Nanobody design against a possible ThiS protein

The target is a possible ThiS protein from Actinomycetota, and the sequence used may be just one domain of it.

Target sequence: MIVVVNEQQVEVDEQTTIAALLDSLGFGDRGIAVALNFSVLPRSDWATKICELRKPVRLEVVTAVQGG

Starting nanobody: EVQLLESGGGLVQPGGSLRLSCAASGRTDSIGGMGWFRQAPGKGREFVATINWARGSAYYGDSVKGRFTISRDNSKNTAYLQMNSLRAEDTAVYYCAARSIRPGGGLTLDLSIYWGQGTQVTVSS

This is the structural model for those sequences.
Amino acid sequence: MIVVVNEQQVEVDEQTTIAALLDSLGFGDRGIAVALNFSVLPRSDWATKICELRKPVRLEVVTAVQGG
Amino acid sequence: EVQLLESGGGLVQPGGSLRLSCAASGRTDSIGGMGWFRQAPGKGREFVATINWARGSAYYGDSVKGRFTISRDNSKNTAYLQMNSLRAEDTAVYYCAARSIRPGGGLTLDLSIYWGQGTQVTVSS
Repeated sequence: MIVVVNEQQVEVDEQTTIAALLDSLGFGDRGIAVALNFSVLPRSDWATKICELRKPVRLEVVTAVQGG
Repeated sequence: EVQLLESGGGLVQPGGSLRLSCAASGRTDSIGGMGWFRQAPGKGREFVATINWARGSAYYGDSVKGRFTISRDNSKNTAYLQMNSLRAEDTAVYYCAARSIRPGGGLTLDLSIYWGQGTQVTVSS
């Protein structure tokens, strides 16, 4: 299936979790935050499978602000 | 930016094996992952495999699971695709791809993809 990540179309196995998708695209697991369809997606929800999401699936990955 | 140099294609019989290589140069510090797509005549590009550069975790398209293995050597900035048990359906031009992740302004991240020139793999008797 096709999802959008940071304005890029990506074909994914629909059994893939959000966490696995991000890893497959080269993102690290720290220092980032994720929005799903413009709503913040807490890290506890990253185990959600892509097939469980309402289509269309649009993810935005951004740098997380953190204290030094 | 990122330049990709591909090698390893060719003609092989069904059941045979080939190993593709893809060496990255240029701004390789921005590479988050590398992989392959393929395109058979008259078809769109199909995802084959990708590997997370830092973590080494690998992901495969359904049509190649169990037959193809992707690996990388970070010291050489090179990814490898071992293709075993090849079938006529694997005939395609194989394109190496590198995913680059860079700051886009503010907190945004720009995700870019760079492509190699492609290498022909032909599986025929």

The site took in the target's helical Ala20 and Asp23 to Leu25, the following loop with Gly26, Phe27 and Asp29, and strands and loops around Val5 to Asp13 and Val61 to Val65. Residues are numbered sequentially along each chain, without an antibody scheme. Changed residues belong to the nanobody, and the partners they touch belong to the target. All structures and binding outcomes here were predicted, and none was measured. Each round modified the working design, the best so far, and was compared with it.

Round 1 changed three CDR3 residues: Arg99 to Ser, Leu109 to Asn and Leu111 to Tyr. Arg99 had rested on Leu25, Leu109 on Phe27, Val61 and Val62, and Leu111 on Gln8. The predicted effect was strongly negative. No reliable pose emerged, perhaps partly because polar Asn suited the greasy patch under Leu109 poorly.

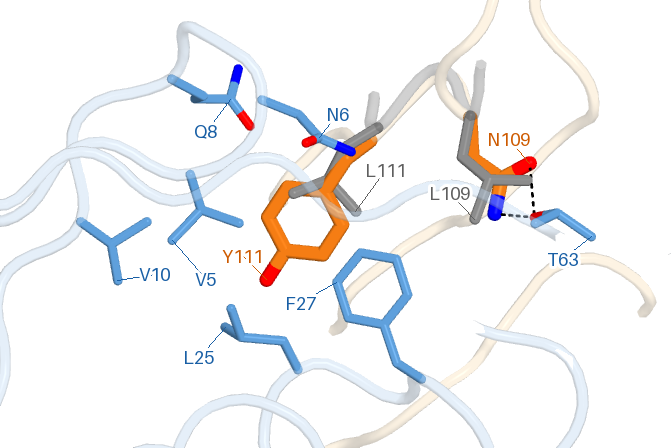
Leu109 to Asn and Leu111 to Tyr near target Asn6, Gln8 and Phe27, with old side chains gray, new ones orange and target residues blue. Here and below, any dashes link polar atoms that lie close in one sampled model; the text follows the consensus of the predictions, so the two can differ.

Round 2 combined Gly32 to His in CDR1 with Arg55 to Lys and Tyr59 to Arg in CDR2. Gly32 had grazed Gly26, Arg55 had formed salt bridges with Asp23 and Asp29, and Tyr59 had hydrogen-bonded to Asp23 while lying against it and Ser24. The variant came out far behind in the prediction. With no dependable model of the complex, the cause stayed unclear.

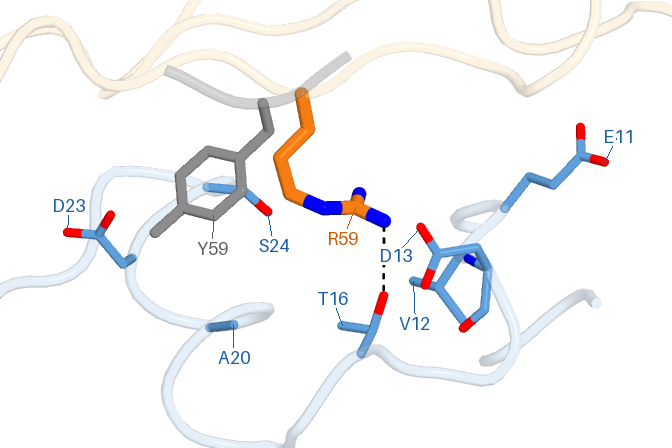
Tyr59 to Arg near target Ala20, Asp23 and Ser24.

Round 3 made a single change, Gly32 to Gln, at the light contact with Gly26. It was predicted to diminish binding. The nanobody could not be placed with confidence, and a long side chain may have been awkward so near the target's backbone.

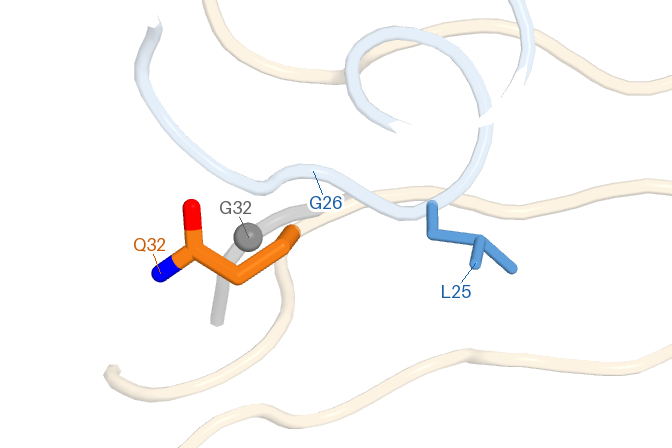
Gly32 to Gln beside target Leu25 and Gly26.

Round 4 tried Ser57 to Lys, Arg99 to Ile and Leu109 to Asp, replacing a hydrogen bond donor to Asp23 and the side chains on Leu25 and the Phe27 patch. This design was predicted to bind more weakly. Its pose was again uncertain, though a charge on the nonpolar patch was a plausible liability.

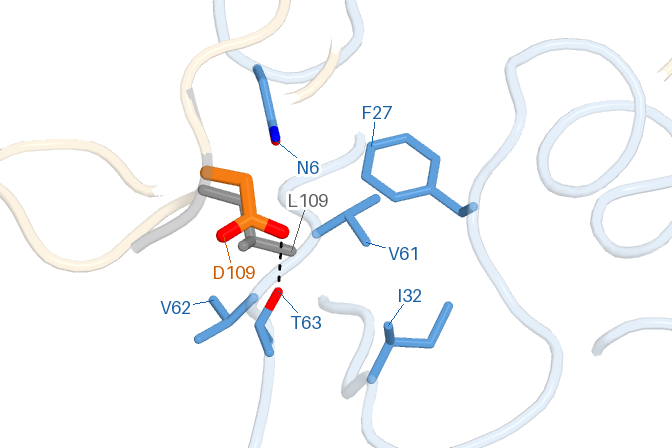
Leu109 to Asp near target Phe27, Val61, Val62 and Thr63.

Round 5 changed Gly33 to Ala in CDR1, where the glycine had only brushed Gly26. This was predicted to boost binding greatly, and it became the working design. Ala33 lightly touched Ser24, Leu25 and Gly26. Such faint contacts hardly explained the gain, but the methyl group may have filled a small gap or stiffened the loop.

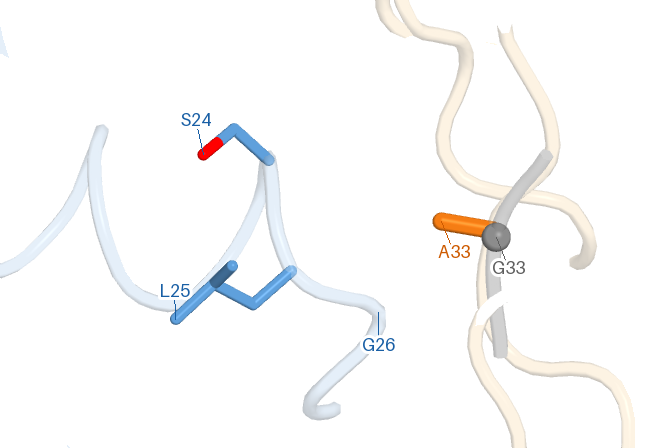
Gly33 to Ala beside target Ser24, Leu25 and Gly26.

Round 6 brought Gly32 to Ser, Ser57 to Arg and Arg99 to Ile, at the contacts with Gly26, Asp23 and Leu25 respectively. The set came out ahead in the prediction, and all three were kept. Ser32 hydrogen-bonded to the Leu25 backbone and pressed against Gly26, Ile99 stayed on Leu25, and Arg57 only skimmed Asp23. The nanobody's framework residues Phe37 and Phe47 gained contacts along target Glu11 to Asp13, while its Thr50 and Asn52 lost packing on the helix. The new bond and a nonpolar partner for Leu25 could both have helped.

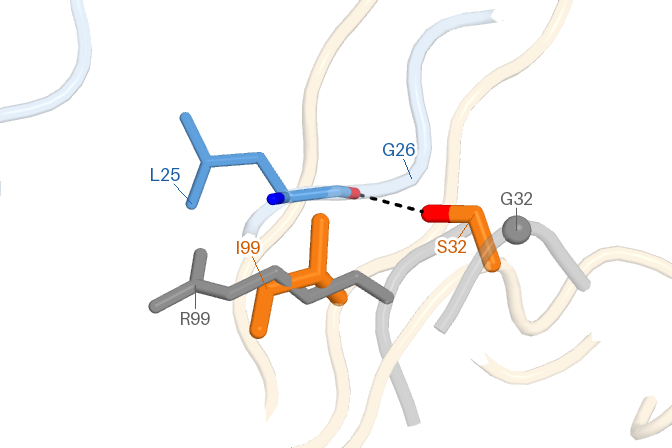
Gly32 to Ser and Arg99 to Ile beside target Leu25 and Gly26.

Round 7 changed Ile99 to Thr, opposite Leu25. Predicted binding was essentially unchanged, so Ile stayed. Thr99 hydrogen-bonded to the Leu25 backbone, which may have offset the lost hydrophobic packing.

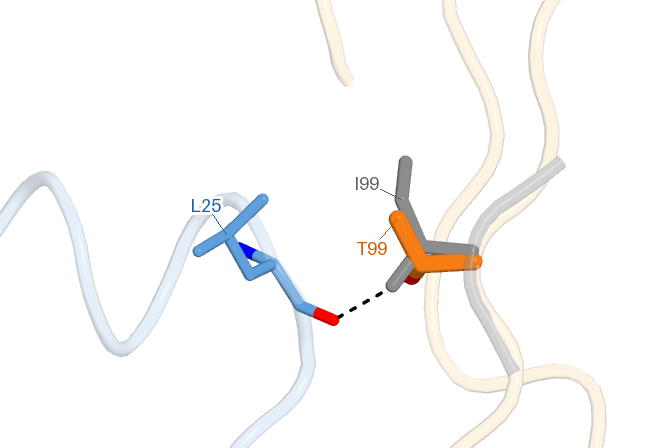
Ile99 to Thr beside target Leu25.

Round 8 paired Arg55 to Lys with Ile99 to Phe. The old residues had bridged to Asp23 and Asp29 and leaned on Leu25, respectively. The pair was predicted to stabilize the complex, and both entered the working design. Lys55 kept only the Asp23 salt bridge, Phe99 lay on Leu25, and the nanobody's Ile113 reached Gln8. The larger ring may have covered Leu25 better, though neither change was tested alone.

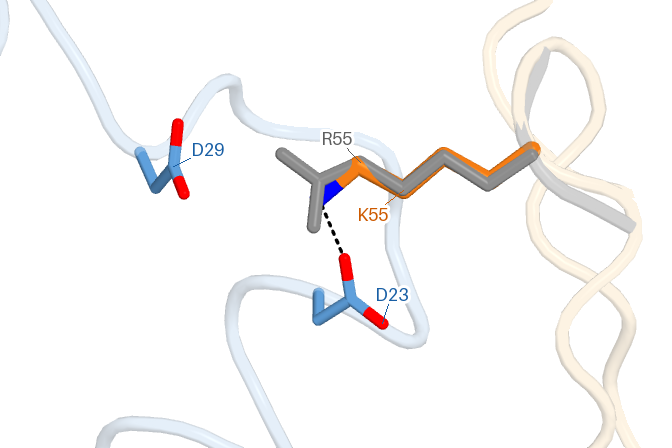
Arg55 to Lys near target Asp23 and Asp29.

Round 9 took Arg57 to Ser and Phe99 to Tyr, one lightly touching Asp23 and the other seated on Leu25. The predicted effect was negative. Ser57 regained its hydrogen bond and Tyr99 still met Leu25, but the nanobody's Phe47 left target Val12. The added hydroxyl may have been unwelcome in nonpolar surroundings, although the contacts did not settle this.

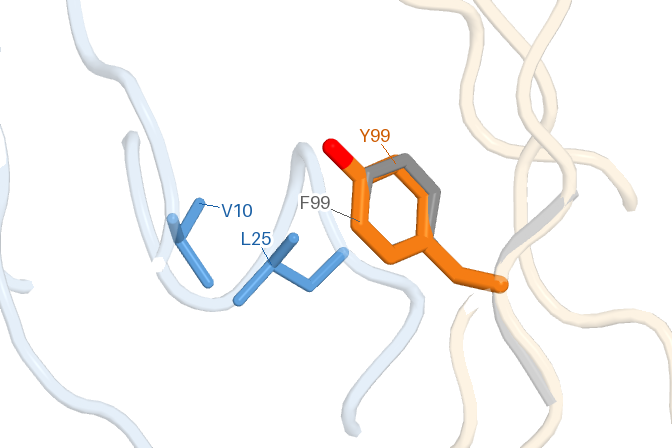
Phe99 to Tyr near target Val10 and Leu25.

Round 10 changed Leu107 to Ser, Leu109 to Asp and Leu111 to Ile. These leucines had covered Thr63 and Val65, the Phe27 patch, and Val5 and Gln8, each also hydrogen-bonding through its backbone. The variant was predicted to bind far more weakly. Ser107 lost its hold on Thr63 and Val65, while Asp109 added hydrogen bonds to Val61 and Thr63, and Ile111 kept the bond to Gln8. The new polar contacts apparently could not repay the loss of leucine packing.

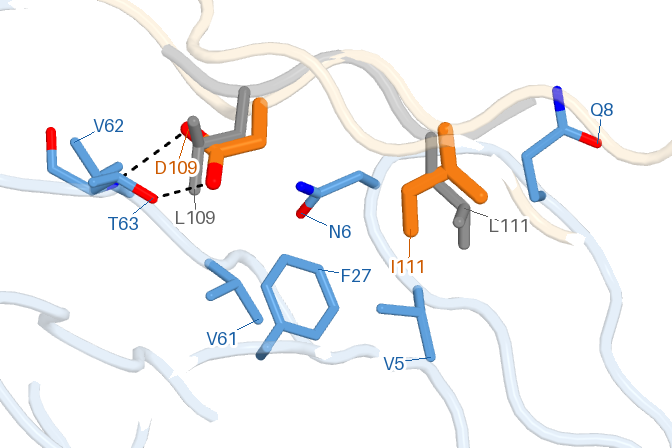
Leu109 to Asp and Leu111 to Ile near target Asn6, Gln8, Phe27, Val61 and Thr63.

Round 11 tested Thr50 to Ile, Tyr59 to Ile and Leu111 to Val. Thr50 had grazed Ser24, Tyr59 had spanned Ala20, Asp23 and Ser24, and Leu111 had covered Val5 and Gln8. The prediction put this set far behind. Ile50 met Ser24 and Leu25 and Val111 shifted toward Asn6 and Phe27, but Ile59 retained only Ser24. The nanobody's Asn52 and Lys55 also lost bonds to Asp23, so a weakened grip on that aspartate was a likely cause.

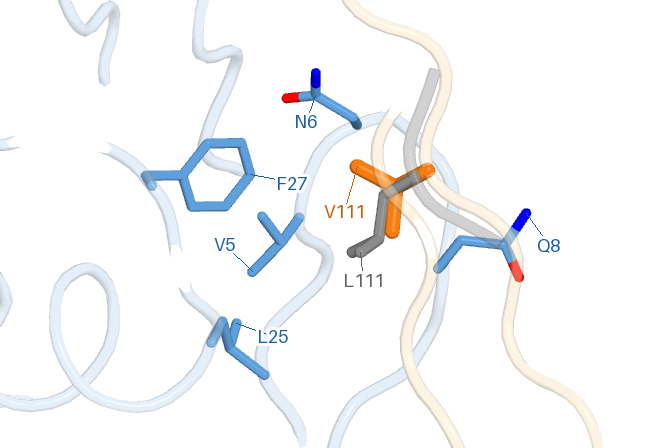
Leu111 to Val near target Val5, Asn6, Gln8 and Phe27.

Round 12 made Ser32 to Gln and Tyr59 to Phe, at residues hydrogen-bonded to the Leu25 backbone and Asp23 respectively. Together they were predicted to destabilize the complex. Both kept their packing but lost those bonds, and the salt bridge from the nanobody's Lys55 went too. This suggested that one or both hydroxyls mattered.

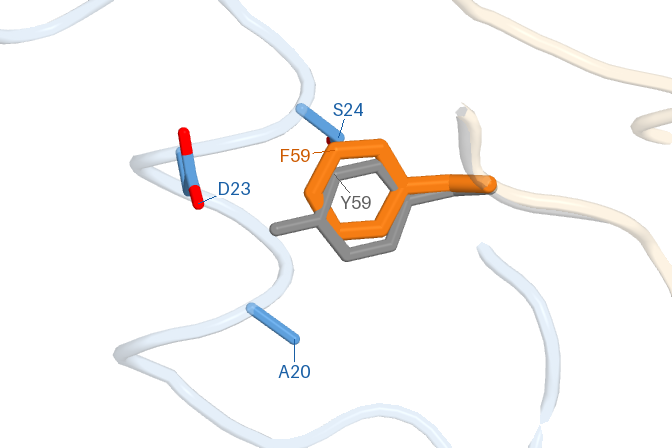
Tyr59 to Phe beside target Ala20, Asp23 and Ser24.

Round 13 changed Arg57 to Tyr, Tyr59 to Ser and Ile113 to His. The first two had faced Asp23, and Ile113 had rested on Gln8. They were predicted to diminish binding sharply. All three new residues made only glancing contact, and the nanobody lost the Lys55 salt bridge and Leu111's backbone bond to Gln8. Ser59 was probably too short to stand in for the ring.

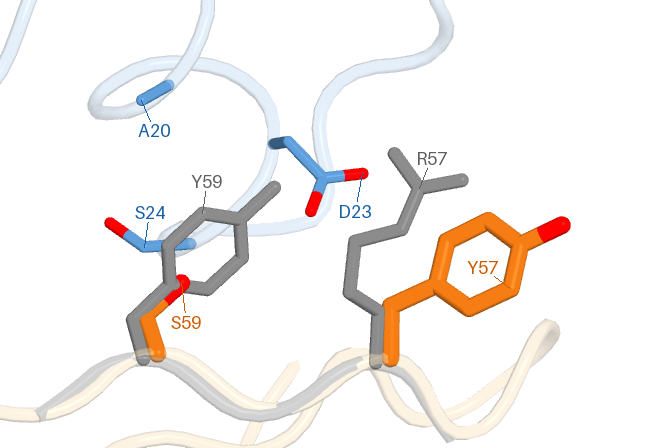
Tyr59 to Ser and Arg57 to Tyr near target Ala20, Asp23 and Ser24.

Round 14 combined Ala33 to Gly, Thr50 to Gly and Leu111 to Pro, at contacts with Leu25, Ser24, and Val5 and Gln8 respectively. The predicted effect was heavily negative, and no trustworthy pose was found. Undoing Ala33 probably hurt, and proline lacks the backbone NH that may have served the bond to Gln8.

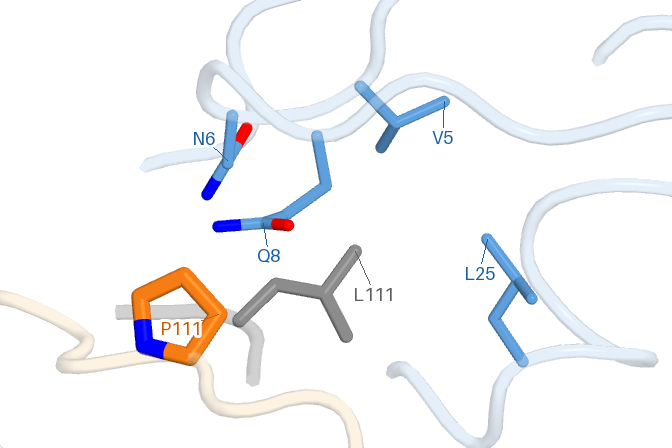
Leu111 to Pro, with the variant laid onto the earlier design's pose, near target Val5, Asn6 and Gln8.

Round 15 tried Phe99 to Tyr, Leu109 to Val and Leu111 to Arg, over Leu25, the Phe27 patch and Val5 respectively. Much weaker binding was predicted. The placement was too uncertain to read contacts from, but shortening one leucine and charging the other may have spoiled CDR3's fit.

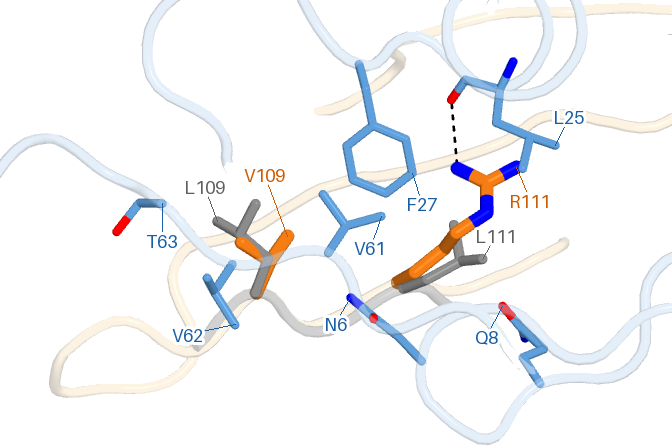
Leu109 to Val and Leu111 to Arg near target Asn6, Gln8, Phe27 and Val62.

Round 16 paired Phe99 to Tyr, on Leu25, with Leu109 to His, on Phe27, Val61 and Val62. This came out far behind in the prediction. Tyr99 stayed on Leu25, and His109 gained a hydrogen bond to Thr63 but lost Val61. Framework contacts with target Val12 and Asp13 also slipped. A polar ring seemed a poor substitute for leucine, though Tyr99 may have shared the blame.

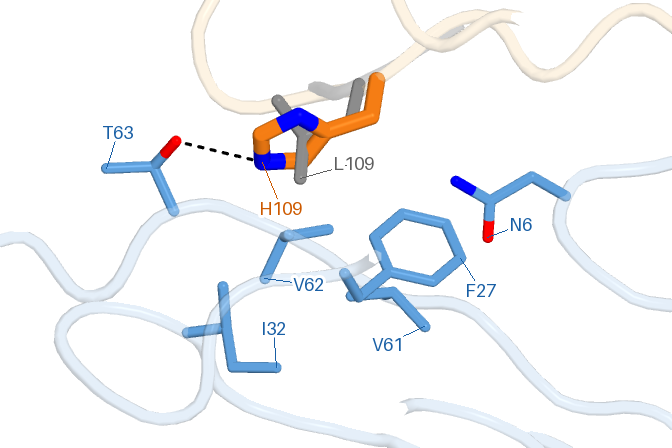
Leu109 to His near target Phe27, Val61, Val62 and Thr63.

Round 17 changed Ser32 to His, Lys55 to Pro and Tyr59 to Arg. Ser32 had bonded to the Leu25 backbone and the other two to Asp23. The changes were predicted to destabilize the complex. Arg59 formed a salt bridge with Asp23, but Pro55 made no lasting contact, His32 lost the backbone bond, and the nanobody's Phe47 left Val12 and Asp13. The new bridge apparently did not cover these losses.

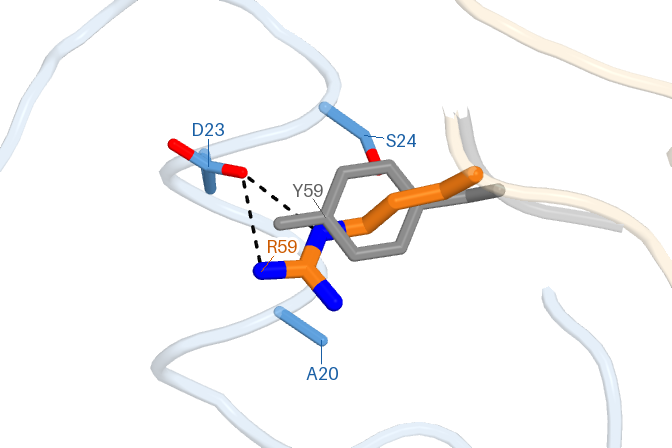
Tyr59 to Arg beside target Ala20, Asp23 and Ser24.

The best design overall came from round 8 and carried Gly32 to Ser, Gly33 to Ala, Arg55 to Lys, Ser57 to Arg and Arg99 to Phe. It was predicted to bind far more tightly than the start, with a confidently modelled interface.

Final nanobody: EVQLLESGGGLVQPGGSLRLSCAASGRTDSISAMGWFRQAPGKGREFVATINWAKGRAYYGDSVKGRFTISRDNSKNTAYLQMNSLRAEDTAVYYCAAFSIRPGGGLTLDLSIYWGQGTQVTVSS

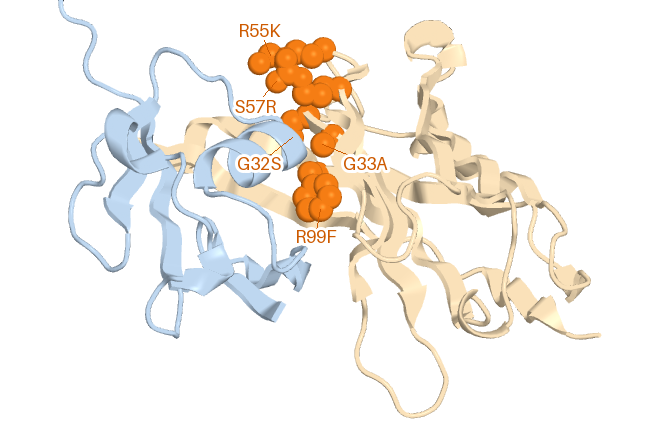
The whole final complex, with the target pale blue, the nanobody pale orange and side chains that differ from the start as orange spheres.

The predictions favored a nanobody that met target Leu25 and Gly26 with small residues, Ser32 for a backbone hydrogen bond and Ala33, the only change to give a gain alone. Position 99 suited Phe against Leu25, with Ile or Thr also workable. Target Asp23 was best served by hydrogen bonds from Asn52 and Tyr59 and a positive charge at 55. The target's nonpolar strand surface and Phe27 favored leucines at 107, 109 and 111 with their backbone bonds intact, while framework Phe37 and Phe47 covered target Glu11 to Asp13. The predictions argued against bulk at 32, glycine at 33, tyrosine at 99, replacing Tyr59, and polar, charged or shorter substitutes for the leucines, though most of these were seen only alongside other changes.